# Fitting a Helical Minibinder to TerB

The surface we followed lay on the tellurite resistance protein TerB, where helices and neighbouring loops formed a patch of aliphatic and aromatic side chains mixed with polar ones. A 78-residue minibinder covered it, mainly with its first helix.

The target sequence: MEDTDLVASLIPAIEQQLESPETPFVKKTYERLMKDEETDEEDVLYMMAICLADESNRMFIDKRDFDIARYKELLDALPEIPQG

The starting binder: SEEERYASKRLGIIILKQIAEIIIKVAEEELAKVEAKIDAGGTPELEEMKKLLLMIRKDLQAFEKELIEALKELDRNH

Predicted complex (target, then binder):
């Protein structure tokens, strides 16, 4: 059982957001990071999943609503990884 | 603006619902694998893993129900 990689489990959520007109900032981040020809798509998706996991986790810790603005800020900072 | 705050809150709930649905599906897939192994010869470790996966699915299903109700209340108040 691979119970140690919950971040990877969120990659399908990133993939859904890439196809959604409601989250255009997700696609913009993906396209920005993929401009570097040496960057692997799987690494990009994983980094973006870290951002999603970070805001989701923070929301539960702070007992607040999911913060879209913070999610955008985390994505804009990539490839710098948020520290959970 | 109030319209932007409504849209932002609504989108946040939709994203959380996406996450819940995906993890529920993963848990269901893992449950099927564990149940097949138990049918072939169960161990205490497999039974404990089944119990954990059932708890995860139950908690996420309850969370998803809460998110659906939150969307209804948000739209009702808009």
């Amino acid at each position: 059982m691979e119970d140690t990689d919950l971040v990877a489990s969120l990659i399908p959520a990133i993939e859904q957001q890439l196809e959604s007109p409601e989250t255009p900032f997700v696609k913009k981040t993906y396209e920005r990071l993929m401009k570097d020809e040496e960057t692997d798509e799987e690494d990009v998706l994983y980094m973006m999943a870290i951002c999603l996991a970070d805001e989701s986790n923070r929301m539960f810790i702070d007992k607040r609503d999911f913060d879209i603005a913070r999610y955008k800020e985390l994505l804009d900072a990539l490839p710098e990884i948020p520290q959970g | 603006s109030e319209e932007e705050r409504y849209a932002s809150k609504r989108l946040g709930i939709i994203i959380l619902k996406q996450i819940a649905e995906i993890i529920i599906k993963v848990a269901e897939e893992e449950l099927a694998k564990v149940e097949a192994k138990i049918d072939a010869g169960g161990t205490p470790e497999l039974e404990e893993m089944k119990k954990l996966l059932l708890m995860i699915r139950k908690d996420l299903q309850a969370f998803e129900k809460e998110l659906i109700e939150a969307l209804k209340e948000l739209d009702r108040n808009h």

Every structure and every shift in binding here was computed, and none was measured. Each step altered the baseline, meaning the best design up to that point.

## 1. I19Y and I22Y

We began with two isoleucines on the binder's first helix, both changed to tyrosine. Ile19 had rested against the target's Leu10 and Leu52, and Ile22 against its Pro12 and Ala13.

With this pair, the binder was predicted to hold TerB far more loosely, so the baseline stayed. No reliable bound arrangement emerged. Perhaps the rings were too bulky, though neither could be blamed alone.

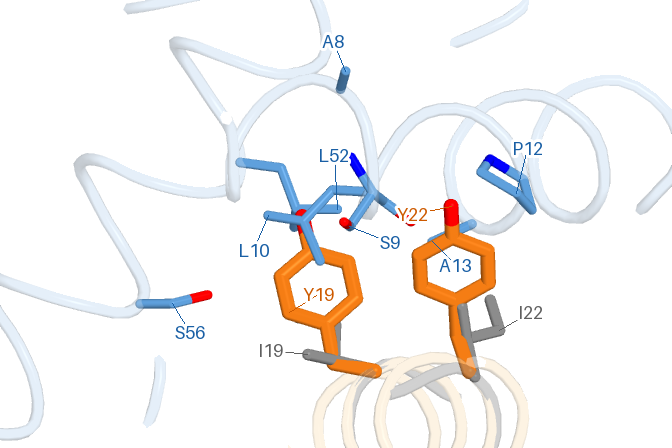
I19Y and I22Y laid onto the earlier pose, with old side chains gray, new ones orange, and target residues, including Leu10, Pro12, Ala13 and Leu52, blue. Dashes in these pictures mark polar contacts in a single prediction; the text counts only contacts that most of the models share.

## 2. L16A

Next, binder Leu16, which lay against the target's Met59 and Phe66, was trimmed to alanine.

Basically, L16A pushed predicted binding sharply upward, and it entered the baseline. Alanine kept the Met59 contact. Binder Ile19 now reached target Ser56 and Phe66, and binder Gln18 gained a hydrogen bond to target Gln16, although binder Ile22 left target Pro12. The leucine had probably propped the helix away from a closer fit.

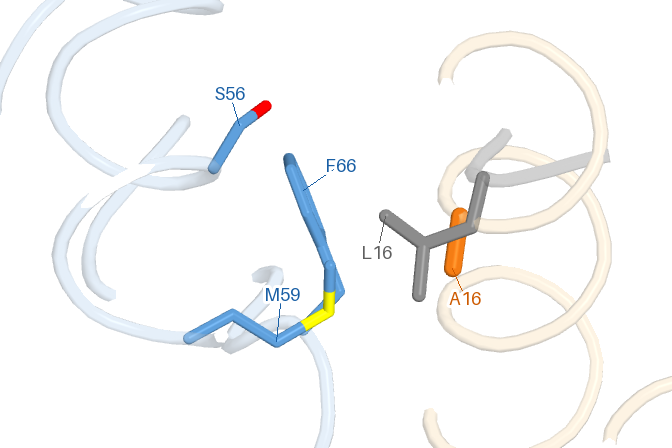
L16A with target Ser56, Met59 and Phe66.

## 3. S8L

Early in the first helix, binder Ser8 only grazed the target's Ile68. This step made it leucine.

Here was the call for S8L: predicted binding was far down, and serine stayed. The leucine did settle against Ile68, so the contacts did not explain the loss. An added hydrophobic contact was no guarantee of a better design.

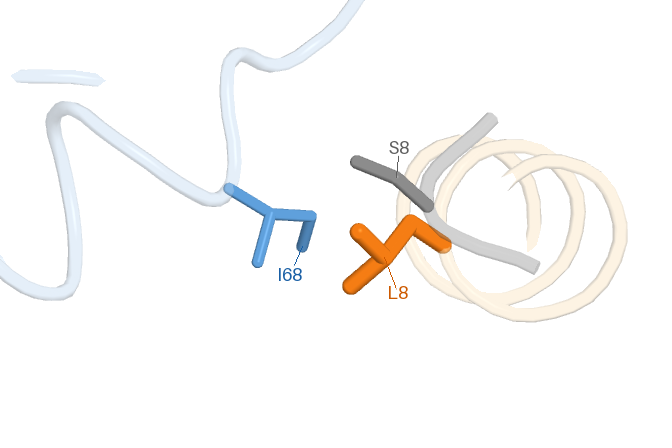
S8L with target Ile68.

## 4. G12F and I15Y

Two aromatic rings went into the first helix. Binder Gly12 had brushed the target's Phe66 and Ile68, while binder Ile15 had nestled against its Phe66 and Tyr71.

Relative to the baseline, the pair made the modelled interaction much weaker and was dropped. The binder could not be placed with confidence. Glycine lets a helix approach a surface closely, so crowding was plausible, but either ring might have caused it.

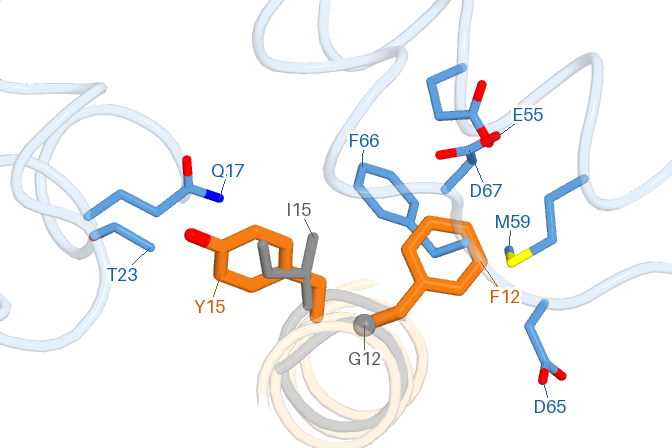
G12F and I15Y laid onto the earlier pose, near target Gln17, Thr23, Met59 and Phe66.

## 5. Q18A

Binder Gln18 had formed hydrogen bonds with Gln16 and Gln17 on a target helix. Here it became alanine.

As for Q18A, the computed grip on the target was far looser, so glutamine remained. Alanine made no lasting contact. A glutamine amide can both donate and accept hydrogen bonds, and losing that pairing was the likely cost.

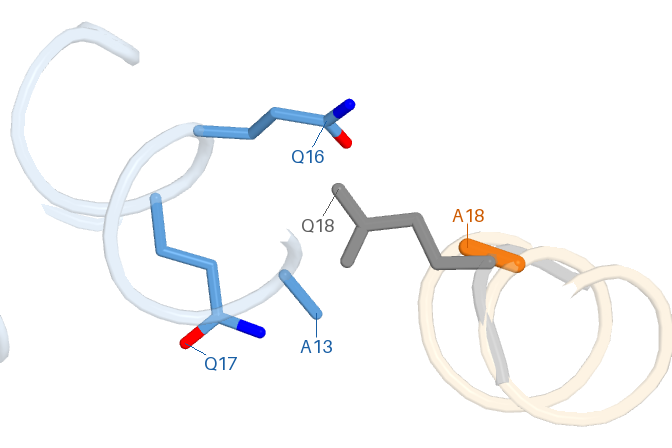
Q18A with target Ala13, Gln16 and Gln17.

## 6. I14L and F63I

This step involved both binder helices. Ile14, on the first, had skimmed target Glu22, and Phe63, on the second, had leaned on target Met59 and Phe60.

In short, I14L with F63I drove expected binding steeply downward, and neither was kept. Leu14 still skimmed Glu22, while Ile63 retained only Phe60. Binder Ile19 gained target Phe60, but binder Ile22 lost target Ser9 and Leu10. That suggested a shift in how the binder sat, without revealing which change caused it.

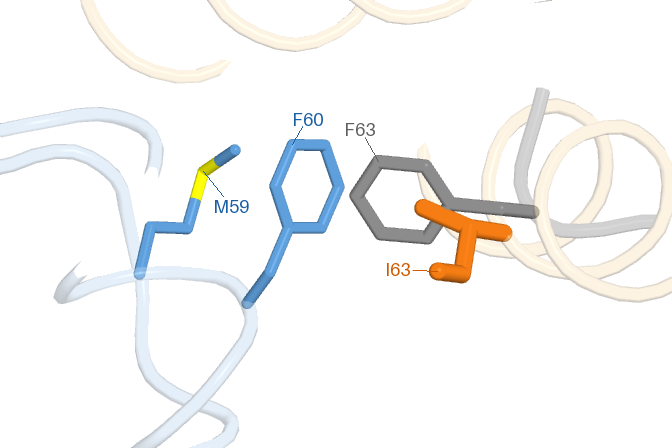
F63I with target Met59 and Phe60.

## 7. G12F and I14Y

Phenylalanine again replaced binder Gly12, now alongside tyrosine in place of Ile14. The glycine had lightly met target Phe66 and Ile68, and the isoleucine target Glu22.

The prediction for this pair was that binding fell a long way, leaving the baseline untouched. No dependable placement was found. Both variants carrying G12F ended this way, which cast suspicion on bulk at that position, although it was never tried alone.

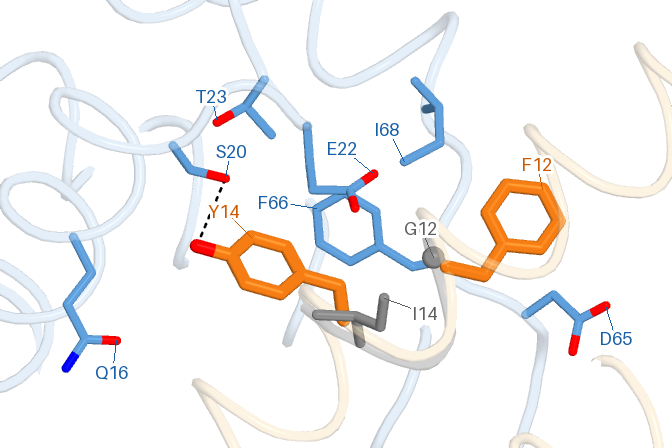
G12F and I14Y with target Glu22, Thr23, Phe66 and Ile68.

## 8. V26T

Farther along the first helix, binder Val26 had made glancing contact with the target's Thr4, Leu6 and Ser9. Threonine kept its branched shape but exchanged a methyl for a hydroxyl.

Compared with the baseline, V26T made the predicted interaction weaker, and valine stayed. Threonine found no steady partner. Even this light contact seemed to favor a nonpolar surface, perhaps because of the nearby target leucine.

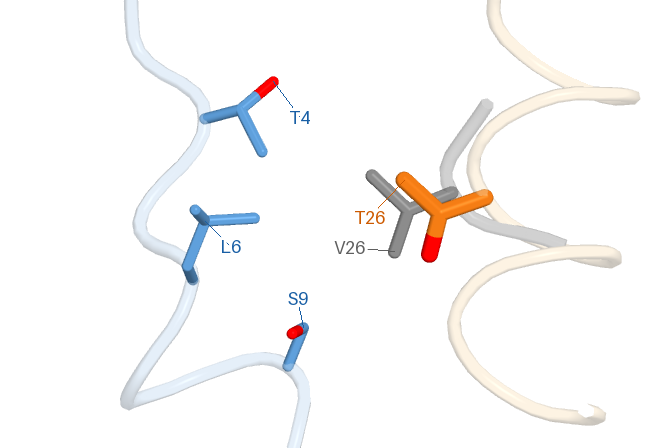
V26T with target Thr4, Leu6 and Ser9.

## 9. E30H

One turn on, binder Glu30 had lain against target Met1 and hydrogen-bonded to target Thr4. It became histidine.

With E30H, the binder was expected to bind more loosely, so the change was set aside. Histidine preserved both contacts and added packing against Thr4, leaving no obvious structural explanation. The lost negative charge may have mattered.

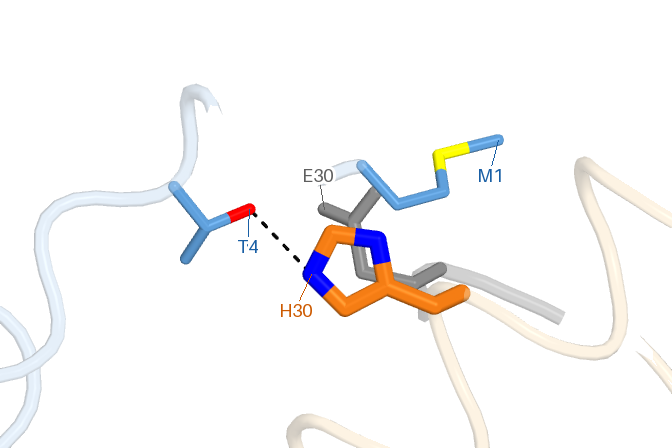
E30H with target Met1 and Thr4.

## 10. L11V and I15Q

Binder Leu11 had pressed against the target's Glu22, Thr23 and Ile68, and binder Ile15 against its Phe66 and Tyr71. They became valine and glutamine.

Essentially, the pair sent modelled binding far downward and was discarded. There was no trustworthy complex to inspect. A polar amide beside two aromatic rings could have paid a price for shedding water, but the valine's share remained unknown.

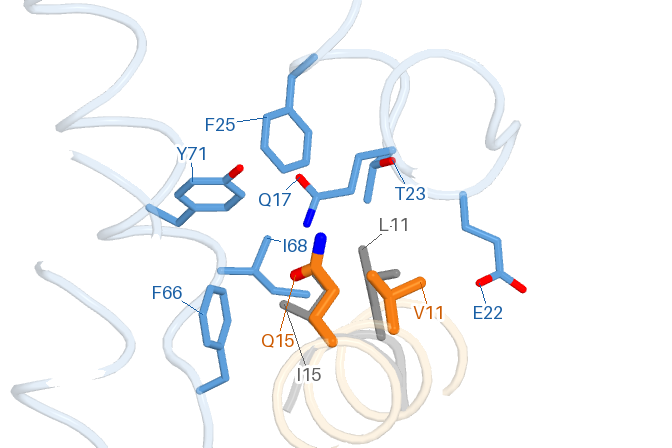
L11V and I15Q with target Glu22, Thr23, Phe66, Ile68 and Tyr71.

## 11. I15M

Now binder Ile15 changed alone, presenting flexible methionine where it had met target Phe66 and Tyr71.

The call for I15M was that computed binding dropped heavily, so isoleucine stayed. Methionine touched both rings and also target Gln17. However, binder Gln18 lost its hydrogen bond to that glutamine, and binder Ile22 lost target Ser9, while binder Ile23 gained target Phe60. The longer side chain may have disturbed the neighbouring polar pairing.

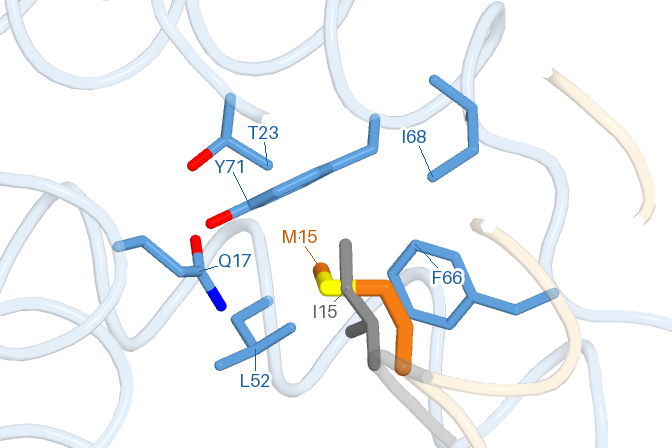
I15M with target Gln17, Phe66 and Tyr71.

## 12. E35K

Binder Glu35, on the first helix, had no persistent contact with TerB. Lysine reversed its charge.

Against the baseline, E35K left the predicted interaction about as strong as before, and it was not adopted. Lysine found no partner either, so this position probably lay too far from the target for its charge to matter.

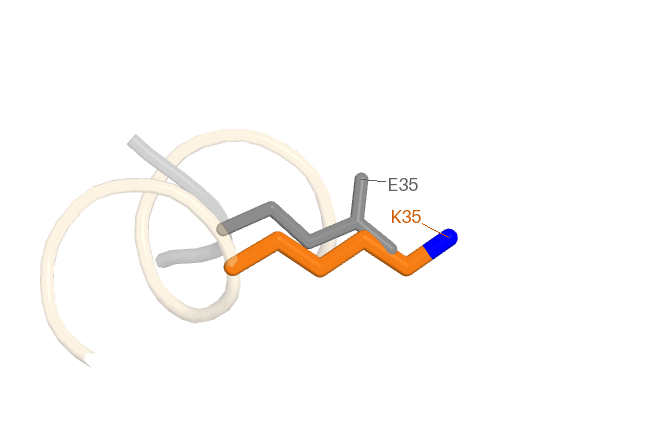
E35K, with no target residue close enough to be drawn.

## 13. L11A

We returned to binder Leu11, seated against target Glu22, Thr23 and Ile68. This time it became alanine.

On this binder, L11A was predicted to give tighter binding, and it joined L16A in the baseline. Alanine kept only Ile68, but binder Ile14 now rested on target Glu22, and binder Ile15 reached target Gln17 and Thr23. Removing bulk apparently let the neighbours settle in. It also made I15Q the likelier culprit in step 10, though valine need not behave like alanine.

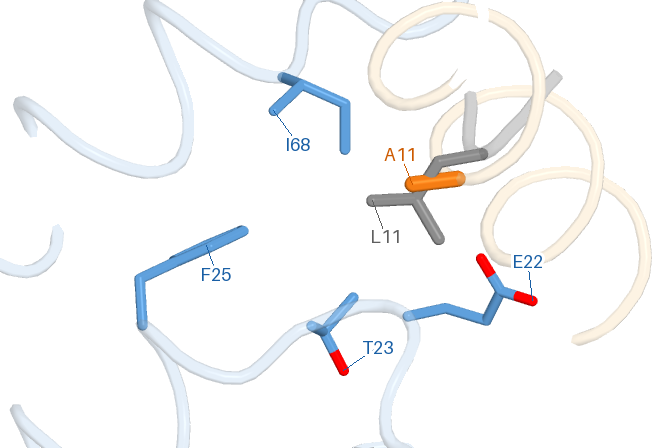
L11A with target Glu22, Thr23, Phe25 and Ile68.

## 14. K33E

Binder Lys33, on the first helix, had just reached the target's Glu2. Glutamate turned its charge negative.

Basically, K33E moved expected binding almost nowhere, and the baseline held. Two negative charges now sat close together. Presumably water and the mobility of the target's chain end softened the repulsion.

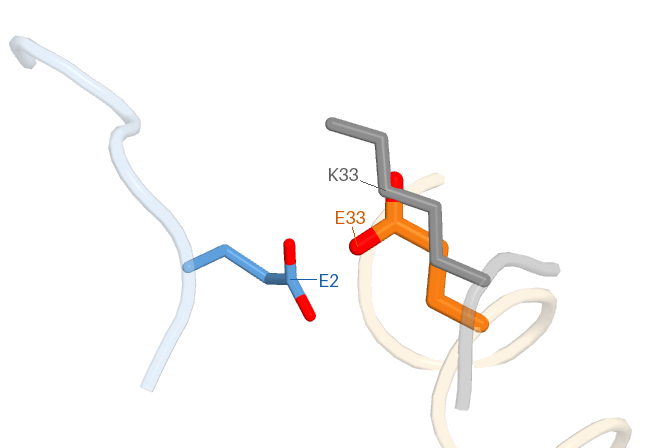
K33E with target Glu2.

## 15. K33L and F63D

Here binder Lys33, in faint contact with target Glu2, became leucine. Binder Phe63, which covered target Met59 and Phe60, became aspartate.

The verdict on the pair was that predicted binding went down, and neither change was retained. Both new residues lacked stable contact with TerB. Replacing a ring with a short, charged group beside a hydrophobic patch seemed the likelier cause, although this step did not isolate it.

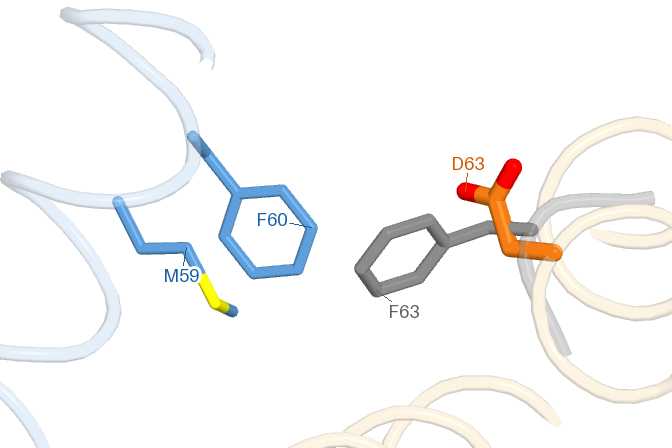
F63D with target Met59 and Phe60.

## 16. I14N and I22Y

Binder Ile14, lying on target Glu22, became asparagine. Binder Ile22, tucked against target Ser9, Leu10 and Ala13, became tyrosine.

Relative to the baseline, these changes made the computed interaction far weaker and were dropped. Asparagine hydrogen-bonded to Glu22, while tyrosine lay on target Pro12 and Ala13 and hydrogen-bonded to target Gln16. Binder Gln18 lost its own bond to Gln16, and binder Ile23 left target Phe60. The new hydrogen bonds apparently could not repay what was displaced.

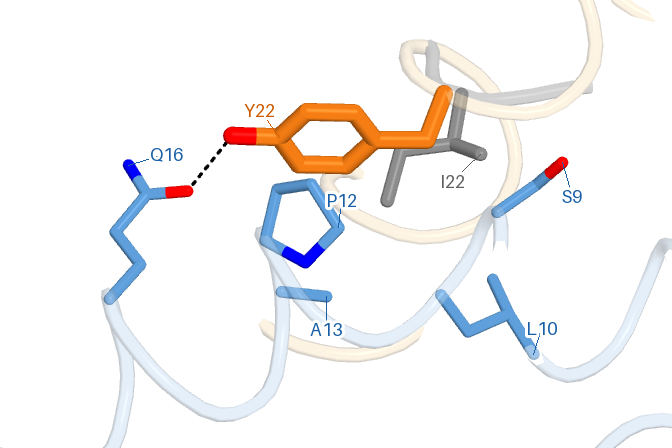
I22Y with target Ser9, Leu10, Pro12, Ala13 and Gln16.

## 17. I19V and I23L

Binder Ile19 had touched the target's Leu52, Ser56, Phe60 and Phe66, and binder Ile23 its Phe60. They became valine and leucine.

With this pair, the binder was predicted to hold the target more tightly, and both changes were kept. Val19 sat against target Leu10 and Leu52, and Leu23 stayed on Phe60. Binder Gln18 gave up its bond to target Gln16, suggesting that this bond was dispensable. A better hydrophobic fit was plausible, but the credit belonged to the pair.

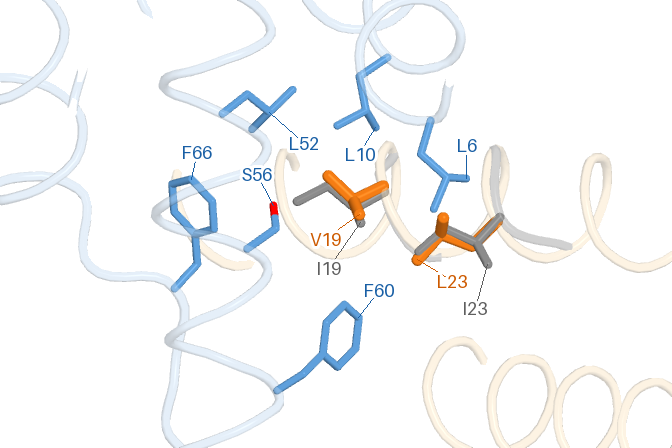
I19V and I23L with target Leu10, Leu52, Ser56, Phe60 and Phe66.

## What TerB asked of a binder

The best design overall came from step 17 and carried L11A, L16A, I19V and I23L. Its predicted binding was far better than the starting design's, and its interface was modelled with confidence.

The final binder: SEEERYASKRAGIIIAKQVAEILIKVAEEELAKVEAKIDAGGTPELEEMKKLLLMIRKDLQAFEKELIEALKELDRNH

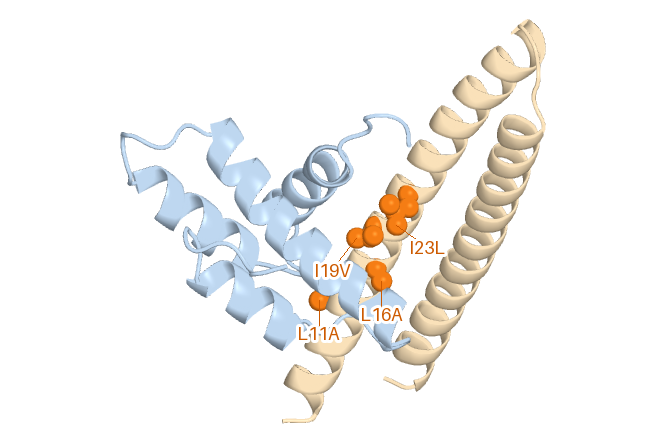
The whole final complex, with the target pale blue, the binder pale orange, and side chains that differ from the start as orange spheres.

The predictions favored a first helix with small side chains in the close-fitting spots: alanine at binder positions 11 and 16, facing target Ile68 and Met59. Around them, branched aliphatic residues carried the interface. Binder Ile15 met target Phe66 and Tyr71, binder Val19 and Ile22 shared target Leu10, and binder Val26 met target Leu6. Binder Leu23, Leu60 and Phe63 gathered around target Phe60, with the Phe63 ring also covering target Met59.

Among the polar contacts, the predictions favored keeping binder Gln18 paired with target Gln17, and binder Glu30 with target Thr4. Binder Arg10 formed a salt bridge with target Glu22, though it was never varied. Charge reversal at binder positions 33 and 35 mattered little.

The changes to avoid in the binder were leucine at 8, methionine at 15, alanine at 18, threonine at 26 and histidine at 30. On the evidence of paired changes only, the predictions also discouraged aromatic rings at 12, 14, 15, 19 and 22, and removing the ring at 63. Overall, they favored compact, closely fitting nonpolar side chains around a preserved glutamine hydrogen bond.